Client: The site I want to cover poses a mixed chemical problem: greasy side chains sit among acids and bases, so a binder has to bury oil without stranding charge. The target is a nucleotidyltransferase domain-containing protein from Treponema succinifaciens, and the binder is a 77-residue minibinder.

Target sequence: MKEKVITKEIQQELEEITKSILSVVSVKEIFLFGSYANGTPSENSDFDIYVVIPDNTMRPLDAMTKINIAVSKNQKRPVDILVGSQSDFKKRSSLPYIEKEVFNKGIKIYA

Starting binder: NKDEELLKQLKIEVIDLLKREGKRLKAEGSTRYDIERYLMSKAFRIVRRFKRENGIDDEMLEKFFELAKKEAEKFLQ

Here is the predicted structure of the unmutated complex.
Amino acid sequence: MKEKVITKEIQQELEEITKSILSVVSVKEIFLFGSYANGTPSENSDFDIYVVIPDNTMRPLDAMTKINIAVSKNQKRPVDILVGSQSDFKKRSSLPYIEKEVFNKGIKIYA
Amino acid sequence: NKDEELLKQLKIEVIDLLKREGKRLKAEGSTRYDIERYLMSKAFRIVRRFKRENGIDDEMLEKFFELAKKEAEKFLQ
């Protein structure tokens, strides 16, 4: 039914990634963006993931480290993971930063 | 030993990435916040490749990520 790039297999992979992220940090939202979200992936395209964390809980760079460690223990394909605080994400989503693409074209895989 | 050699190789690749991409991003006028996240993400990508190619166990994986983070932080300061 979903002829787009989000097959059942891809959805399962994203669910595993989501579980790994939730196991190590507090999360407001998780977005899939990039080629899979735009419907243009090649056979081995990376997943591009943006994680929105609550303000004042952890530095985004520290959260990135924890998340990358957790995700990498079971990951089959390459994953690029960015983290931003909720206030930064909101502020930057209307400006010419990566958050604008994530907000406008990303697929929310957790909320 | 084997793990020590892999850490040395990782360090070399991470430093090379930081110098190349960091210089480019600074020349393009990117903000420090964006440079930090971009460089950290790319360094972590190298660690994930090392894990895929060498079968690094979980304990060493954490050391590899911490080394990459430390080198990126040093480069930014």

Consultant: The binder works through its helices 2 and 3. In the model, binder Arg37 reaches the target's Tyr50, Val83 and Glu99, while binder Phe65 packs on the target's Asn68, Ile69 and Ser72. Nothing here is measured in a lab: the structures are computed, and each effect is called from a structure prediction model's own score for the interface.

Client: Start on helix 3 with L61V plus E66Y. Leu61 packs on the target's Ser72 and Lys73, and Glu66 only grazes its Thr65. Does this mutant represent an improvement in binding?

Consultant: Yes, a predicted improvement, so it becomes the parent. Val61 now just brushes the target's Ser72, but Tyr66 packs on its Thr65 and Ile69. The broad aromatic ring probably suits that patch better than a charged Glu, though the edits are not separated.

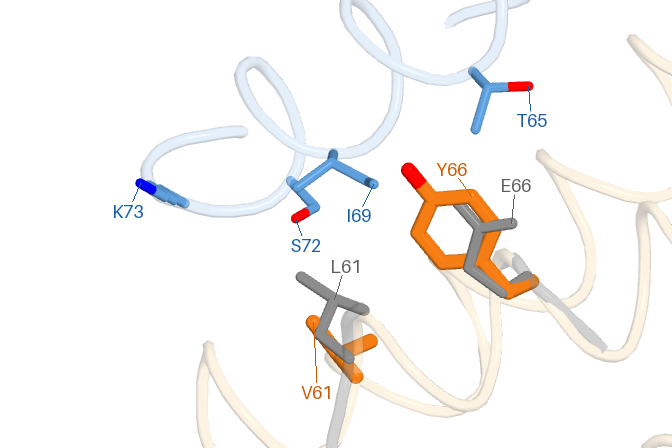
L61V and E66Y, with old side chains gray, new ones orange, and the target's Thr65, Ile69, Ser72 and Lys73 blue. Dashes in these pictures mark polar contacts in a single prediction; only those that persist from model to model count as bonds in the text.

Client: On helix 2, take F44A plus R48S. Phe44 packs on the target's Met64, Thr65 and Asn68; Arg48 hydrogen-bonds to Asn68 and the Val79 backbone, and packs on Ser72 and Val79. Keep the mutant or drop it?

Consultant: Either way; predicted binding doesn't shift, and the parent stays. Ala44 keeps only the target's Asn68, and Ser48 merely grazes its Gln75. Binder Tyr33 gains contact with the target's Pro60 and Asp88, which may offset those losses.

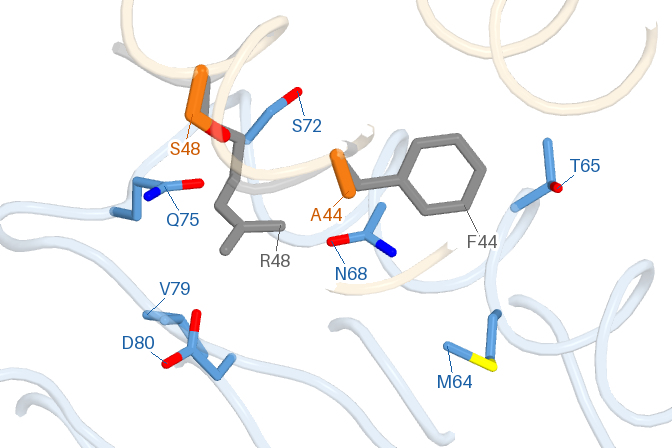
F44A and R48S near the target's Met64, Thr65, Asn68, Ser72, Gln75, Val79 and Asp80.

Client: Now F44W plus K69R. Phe44 is as before, and Lys69, on helix 3, forms a salt bridge with the target's Asp62 and packs on its Thr65. Would this strengthen how the binder grips the target?

Consultant: No, the grip is predicted to weaken, so the parent stands. Trp44 still packs on the target's Thr65 and Asn68 but leaves Met64, which binder Met40 also loses. Arg69 keeps the salt bridge and adds contacts. The larger Trp may fit poorly, but the contacts don't settle it.

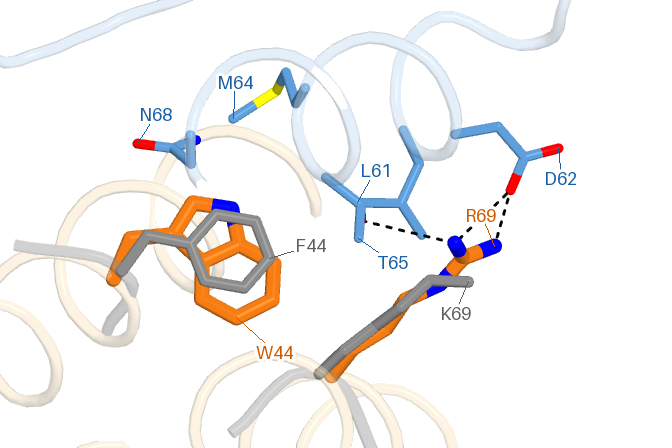
F44W and K69R near the target's Leu61, Asp62, Met64, Thr65 and Asn68.

Client: What about M40W plus K42N, also on helix 2? Met40 packs on the target's Leu61 and Met64, and Lys42 forms a salt bridge with its Asp80. Is this mutant an improvement?

Consultant: No, a large predicted regression; the parent is unchanged. Trp40 touches the same two target residues, while Asn42 holds nothing steadily. Binder Arg37 also loses its contacts with the target's Met64 and Val83 backbone. Perhaps the bulkier Trp disturbs its surroundings.

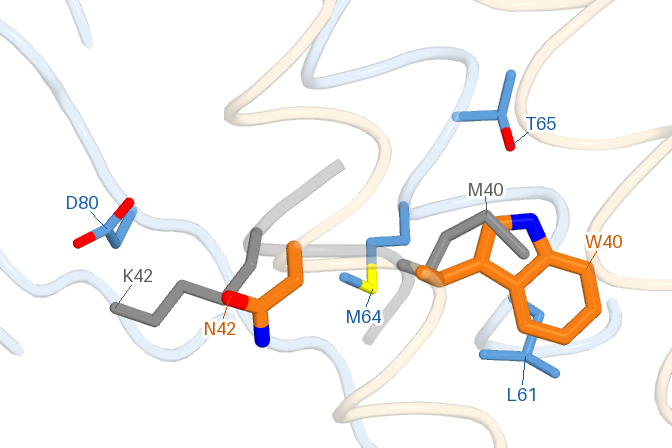
M40W and K42N near the target's Leu61, Met64, Thr65 and Asp80.

Client: Consider E36F plus R37E. Glu36 packs on the target's Leu61. Arg37 hydrogen-bonds to Tyr50 and the Val83 backbone, packs on Met64, and pairs with Glu99, despite lying near the like-charged Arg92. Keep or drop?

Consultant: Drop it; predicted binding suffers badly, and the parent remains. The model can't place either new side chain with confidence, so there are no contacts to interpret. Reversing the charge at 37, beside the target's Glu99, is a plausible cause.

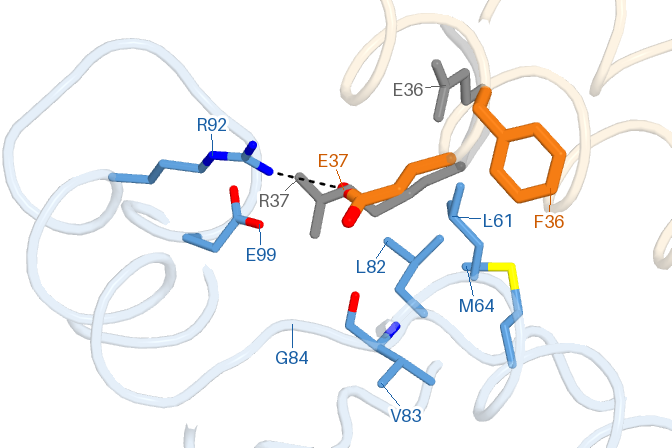
E36F and R37E near the target's Leu61, Met64, Leu82, Val83, Gly84, Arg92 and Glu99.

Client: Then R37Y plus R45L. Arg37 has the contacts just described, and Arg45, further along helix 2, forms salt bridges with the target's Asp46 and Asp80. Would that strengthen the grip?

Consultant: No, it is predicted to weaken it greatly; the parent holds. Tyr37 keeps the hydrogen bond to the target's Val83 backbone and packs on Pro60, but gives up Tyr50 and Glu99. Leu45 still packs on Asp80, without a salt bridge. Losing two positive charges near target acids likely hurts.

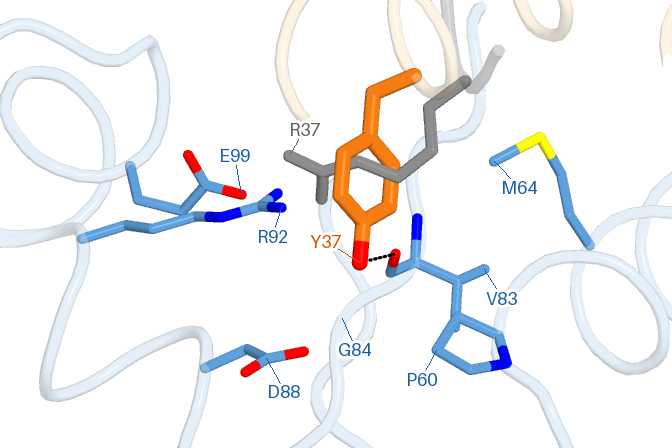
R37Y near the target's Pro60, Met64, Val83, Gly84, Asp88, Arg92 and Glu99.

Client: Try E36L plus F44Q. Glu36 packs on the target's Leu61, and Phe44 on its Met64, Thr65 and Asn68. Does the mutant improve binding?

Consultant: No, a predicted regression, so the parent stays. Leu36 still packs on the target's Leu61, and Gln44 gains hydrogen bonds to Thr65 and Asn68 while losing Met64. Those contacts look reasonable, and they don't explain the drop.

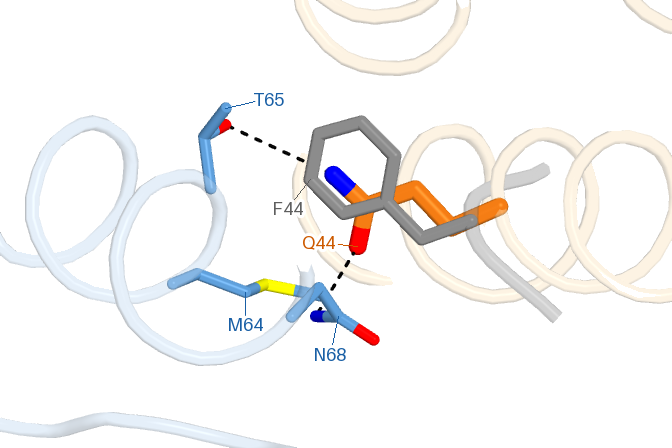
F44Q near the target's Met64, Thr65 and Asn68.

Client: Next, D34Q plus R37E. Asp34 forms a salt bridge with the target's Arg92 but lies near Glu99; Arg37 makes its usual set of contacts. Would you keep this one?

Consultant: Drop it; predicted binding suffers, and the parent carries on. Gln34 packs on the target's Tyr97 instead of pairing with Arg92. Glu37 still reaches the Val83 backbone, yet now sits near Glu99 with the same charge. Losing both salt bridges is the likely cost.

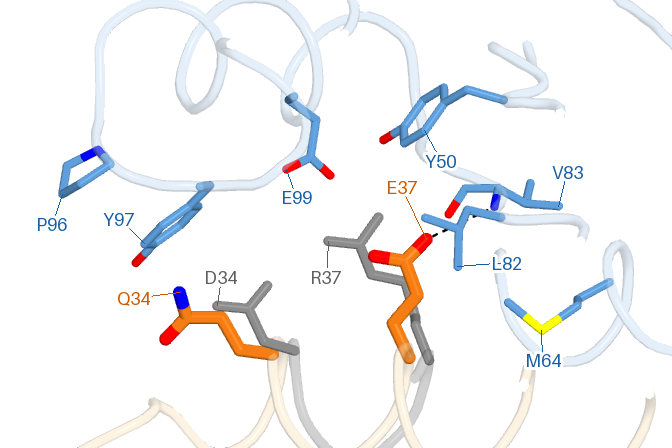
D34Q and R37E near the target's Tyr50, Met64, Leu82, Val83, Pro96, Tyr97 and Glu99.

Client: A single edit on helix 3: D58H. Asp58 packs on the target's Lys73. Would His strengthen the grip?

Consultant: No, binding is predicted to stay roughly where it was, and so does the parent. His58 keeps the target's Lys73 and adds Ile69. The gain in contact may simply be offset by losing a negative charge beside a lysine.

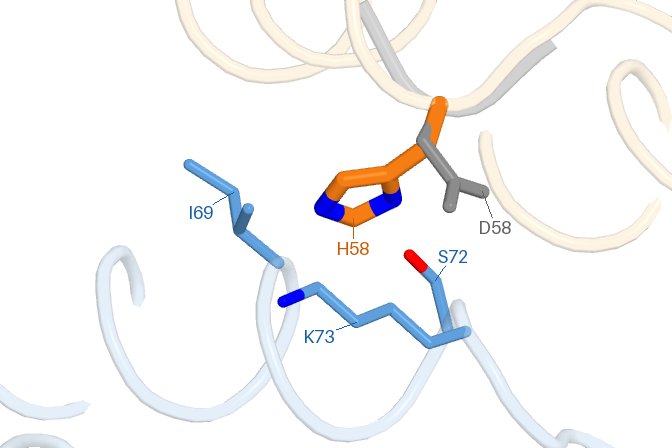
D58H near the target's Ile69, Ser72 and Lys73.

Client: And F44N alone? Phe44 still packs on the target's Met64, Thr65 and Asn68. Is it an improvement?

Consultant: Yes, a predicted improvement, and Asn44 joins the parent. It touches only the target's Asn68, but binder Tyr33 gains Asp88 and binder Glu73 gains a salt bridge with Arg59. A small polar side chain seems to suit this spot, perhaps by letting its neighbors settle.

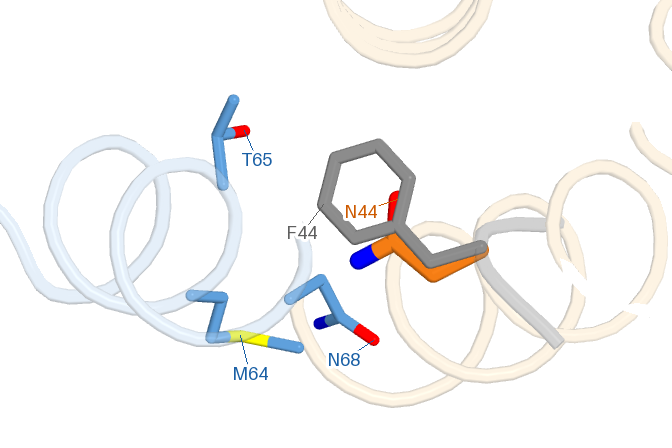
F44N near the target's Met64, Thr65 and Asn68.

Client: Back to helix 3 with E62K plus F65E. Glu62 packs on the target's Ile69, and Phe65 on its Asn68, Ile69 and Ser72. Keep or drop?

Consultant: Drop it; predicted binding suffers heavily, and the parent is untouched. Lys62 still packs on the target's Ile69. Glu65 hydrogen-bonds to Thr65 and Asn68 but leaves Ile69 and Ser72. Putting a charge where an aromatic ring covered Ile69 is probably costly.

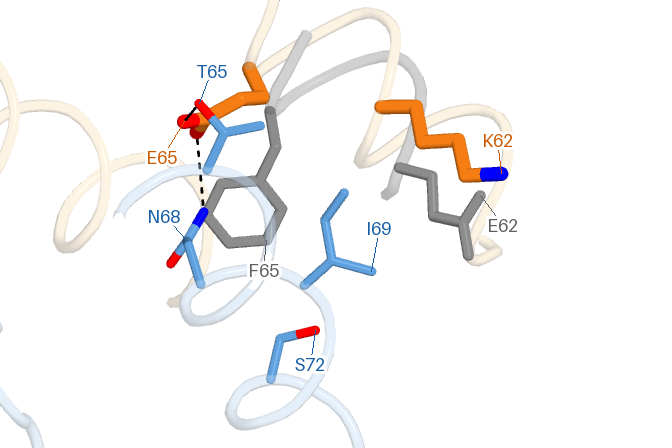
E62K and F65E near the target's Thr65, Asn68, Ile69 and Ser72.

Client: How about R45K plus K69A? Arg45 pairs with the target's Asp46 and Asp80. Lys69 pairs with Asp62 and packs on it and Thr65, though it lies near the like-charged Arg59. Would this strengthen the grip?

Consultant: No, a weaker grip is predicted; the parent stays. Lys45 keeps the target's Asp46 but lets go of Asp80, and Ala69 packs only on Leu61. The small Ala probably leaves too little side chain to cover the surface.

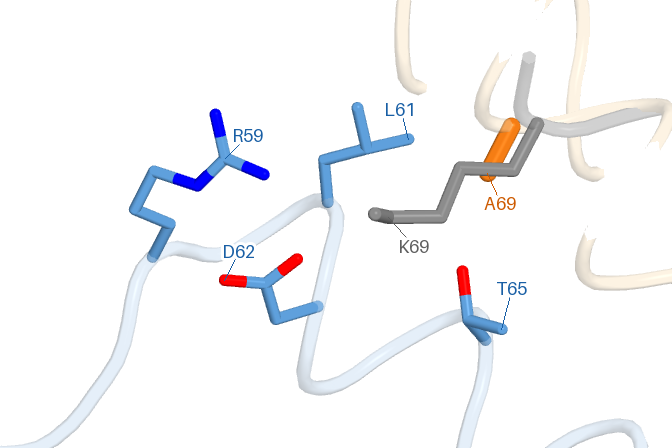
K69A near the target's Arg59, Leu61, Asp62 and Thr65.

Client: Then R48N plus K69L. Arg48 hydrogen-bonds to the target's Asn68 and Val79 backbone, packs on Gln75 and Val79, and pairs with Asp80. Lys69 is as before. Does this mutant improve binding?

Consultant: Yes, a predicted improvement, and it becomes the parent. Asn48 keeps only the hydrogen bond to the target's Asn68, while Leu69 packs on Leu61 and Thr65. Leu likely gains by matching a greasy neighbor and removing a positive charge near Arg59, but the two edits share the credit.

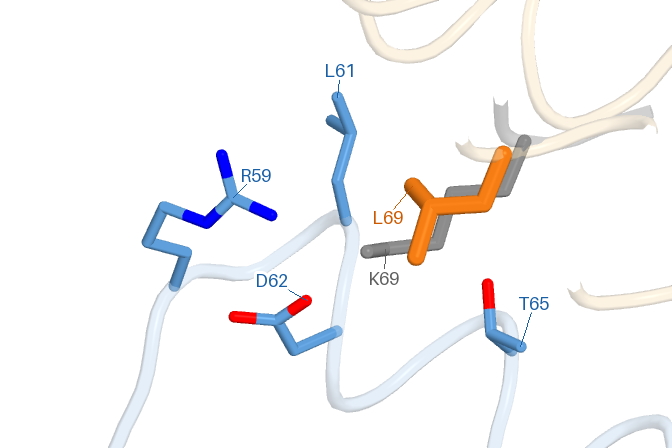
K69L near the target's Arg59, Leu61, Asp62 and Thr65.

Client: With that parent, E36D plus N48E. Glu36 packs on the target's Leu61, and Asn48 hydrogen-bonds to its Asn68. Keep it?

Consultant: Drop it; predicted binding suffers badly, and the parent stays. Asp36 still packs on the target's Leu61. Glu48 loses the hydrogen bond and only skims Gln75 and Pro78, which may be part of the cost.

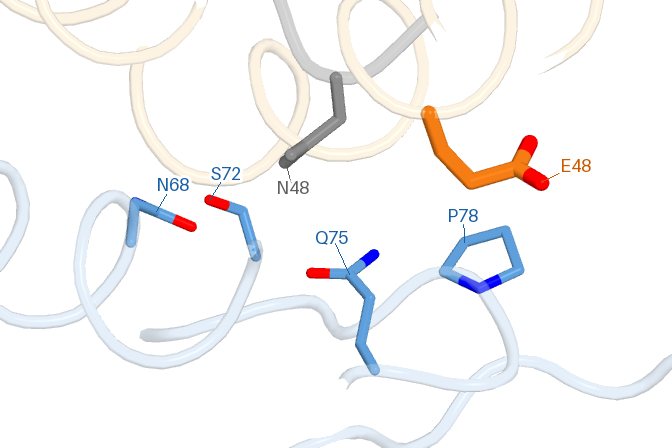
N48E near the target's Asn68, Ser72, Gln75 and Pro78.

Client: A gentle one: E73D, near the end of helix 3. Glu73 forms a salt bridge with the target's Arg59 and lies near its Asp62. Would it strengthen the grip?

Consultant: No, predicted binding holds about level, so the parent doesn't change. Asp73 keeps the salt bridge with the target's Arg59. The same charge probably does the same job.

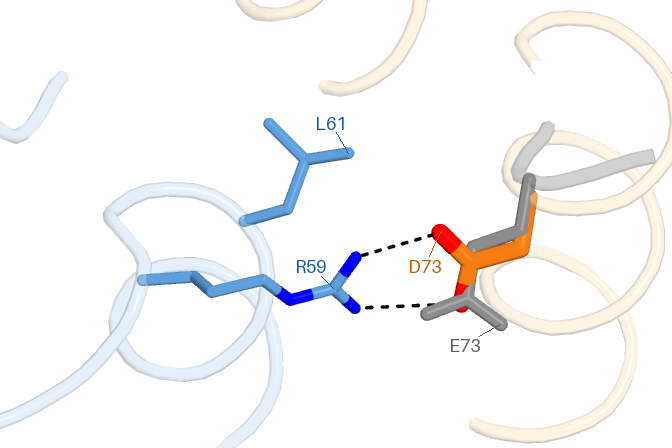
E73D near the target's Arg59 and Leu61.

Client: Take Y33Q plus R37L, on helix 2. Tyr33 hydrogen-bonds to the target's Asp88 and packs on it and Arg92; Arg37 holds Tyr50, Met64, the Val83 backbone and Glu99. An improvement?

Consultant: No, a predicted regression; the parent stands. Gln33 keeps the hydrogen bond to the target's Asp88 but not the packing. Leu37 only skims its surroundings, including Met64 and Glu99. Losing an aromatic ring and a positive charge together is the likely reason.

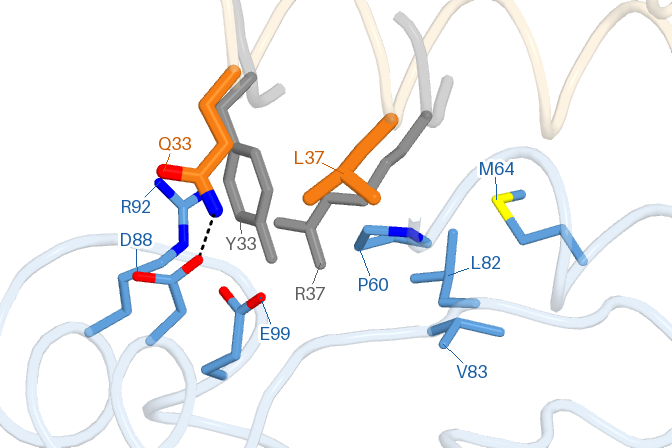
Y33Q and R37L near the target's Pro60, Met64, Leu82, Val83, Asp88, Arg92 and Glu99.

Client: N48L by itself, then. Asn48 has its hydrogen bond to the target's Asn68. Keep or drop?

Consultant: Drop it; a large loss of binding is predicted, and the parent remains. Leu48 packs on the target's Gln75, Arg77 and Pro78 but cannot hydrogen-bond through its side chain. Binder Asn44 picks up the target's Asn68, while binder Tyr33 loses Asp88. More packing here evidently doesn't repay the lost polar contact.

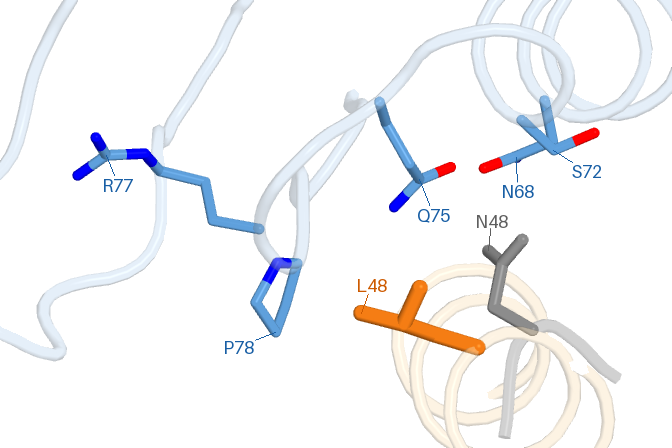
N48L near the target's Asn68, Ser72, Gln75, Arg77 and Pro78.

Client: What of S41V plus V61T? Ser41, on helix 2, grazes the target's Met64, Asp80, Ile81 and Leu82; Val61 grazes its Ser72. Would they strengthen the grip?

Consultant: Yes, stronger binding is predicted, and the mutant becomes the parent. Val41 packs on the target's Asp80, and Thr61 still only grazes Ser72. Binder Arg37 gains Leu82, though binder Arg45 loses Asp46. The larger side chain at 41 may help, but the edits aren't separated.

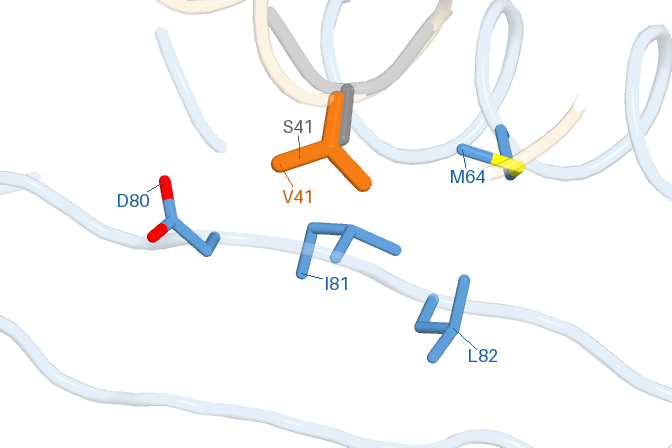
S41V near the target's Met64, Asp80, Ile81 and Leu82.

Client: And T31M plus Y33N? Thr31, in the loop before helix 2, grazes the target's Arg92 and Tyr97. Tyr33 packs on Pro60, Asp88 and Arg92 and hydrogen-bonds to Asp88. Does this improve binding?

Consultant: No, a predicted regression, so the parent stays. Met31 now packs on the target's Tyr97, but Asn33 barely reaches Arg92. Losing the aromatic ring's wide contact probably outweighs what Met adds.

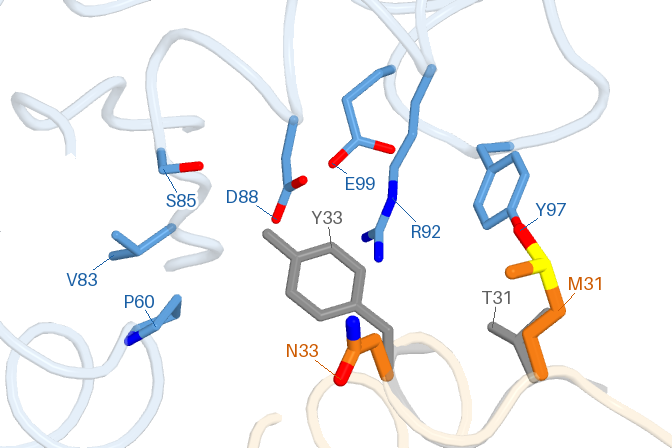
T31M and Y33N near the target's Pro60, Val83, Ser85, Asp88, Arg92, Tyr97 and Glu99.

Client: So which design comes out on top?

Consultant: The current parent, carrying S41V, F44N, R48N, L61T, E66Y and K69L. It is predicted to bind far better than the start, though whether it really binds is unknown.

Best design: NKDEELLKQLKIEVIDLLKREGKRLKAEGSTRYDIERYLMVKANRIVNRFKRENGIDDEMTEKFFYLALKEAEKFLQ

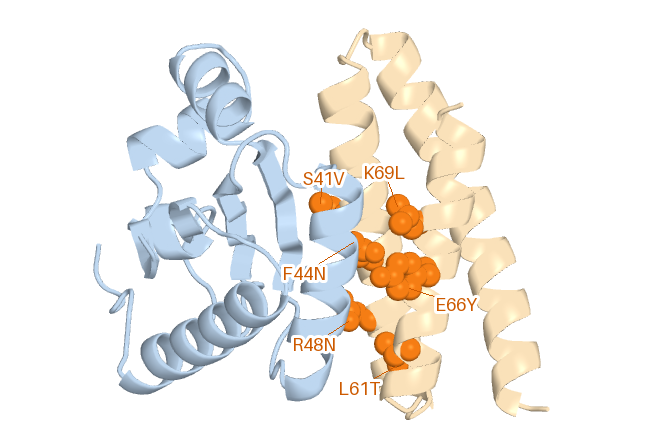
The whole final complex, with the target pale blue, the binder pale orange, and the side chains that differ from the start as orange spheres.

Client: What does this target want from a binder?

Consultant: On helix 2, the predictions favor Arg at 37, between the target's Tyr50, Val83 backbone and Glu99. Glu, Tyr and Leu there all fare worse, though always alongside another edit. They also favor an aromatic Tyr at 33, over the target's Pro60, Asp88 and Arg92, and a positive charge at 45 facing Asp80, again judged only from paired edits. Asn suits 44 and 48: alone, it improves on Phe at 44, and Leu in its place at 48 is a large loss.

On helix 3, keep Phe65 over the target's Ile69, with Tyr66 beside it and Leu69 against Leu61 and Thr65; those too were tried only in pairs. Positions 58 and 73 look forgiving, since D58H and E73D alone change little.

Avoid an acid at 37 near the target's Glu99, a charge in place of Phe65, and Trp at 40 or 44, with the caution that each came with a partner. And don't count contacts alone: Asn44 touches less than Phe44, yet is predicted to bind better.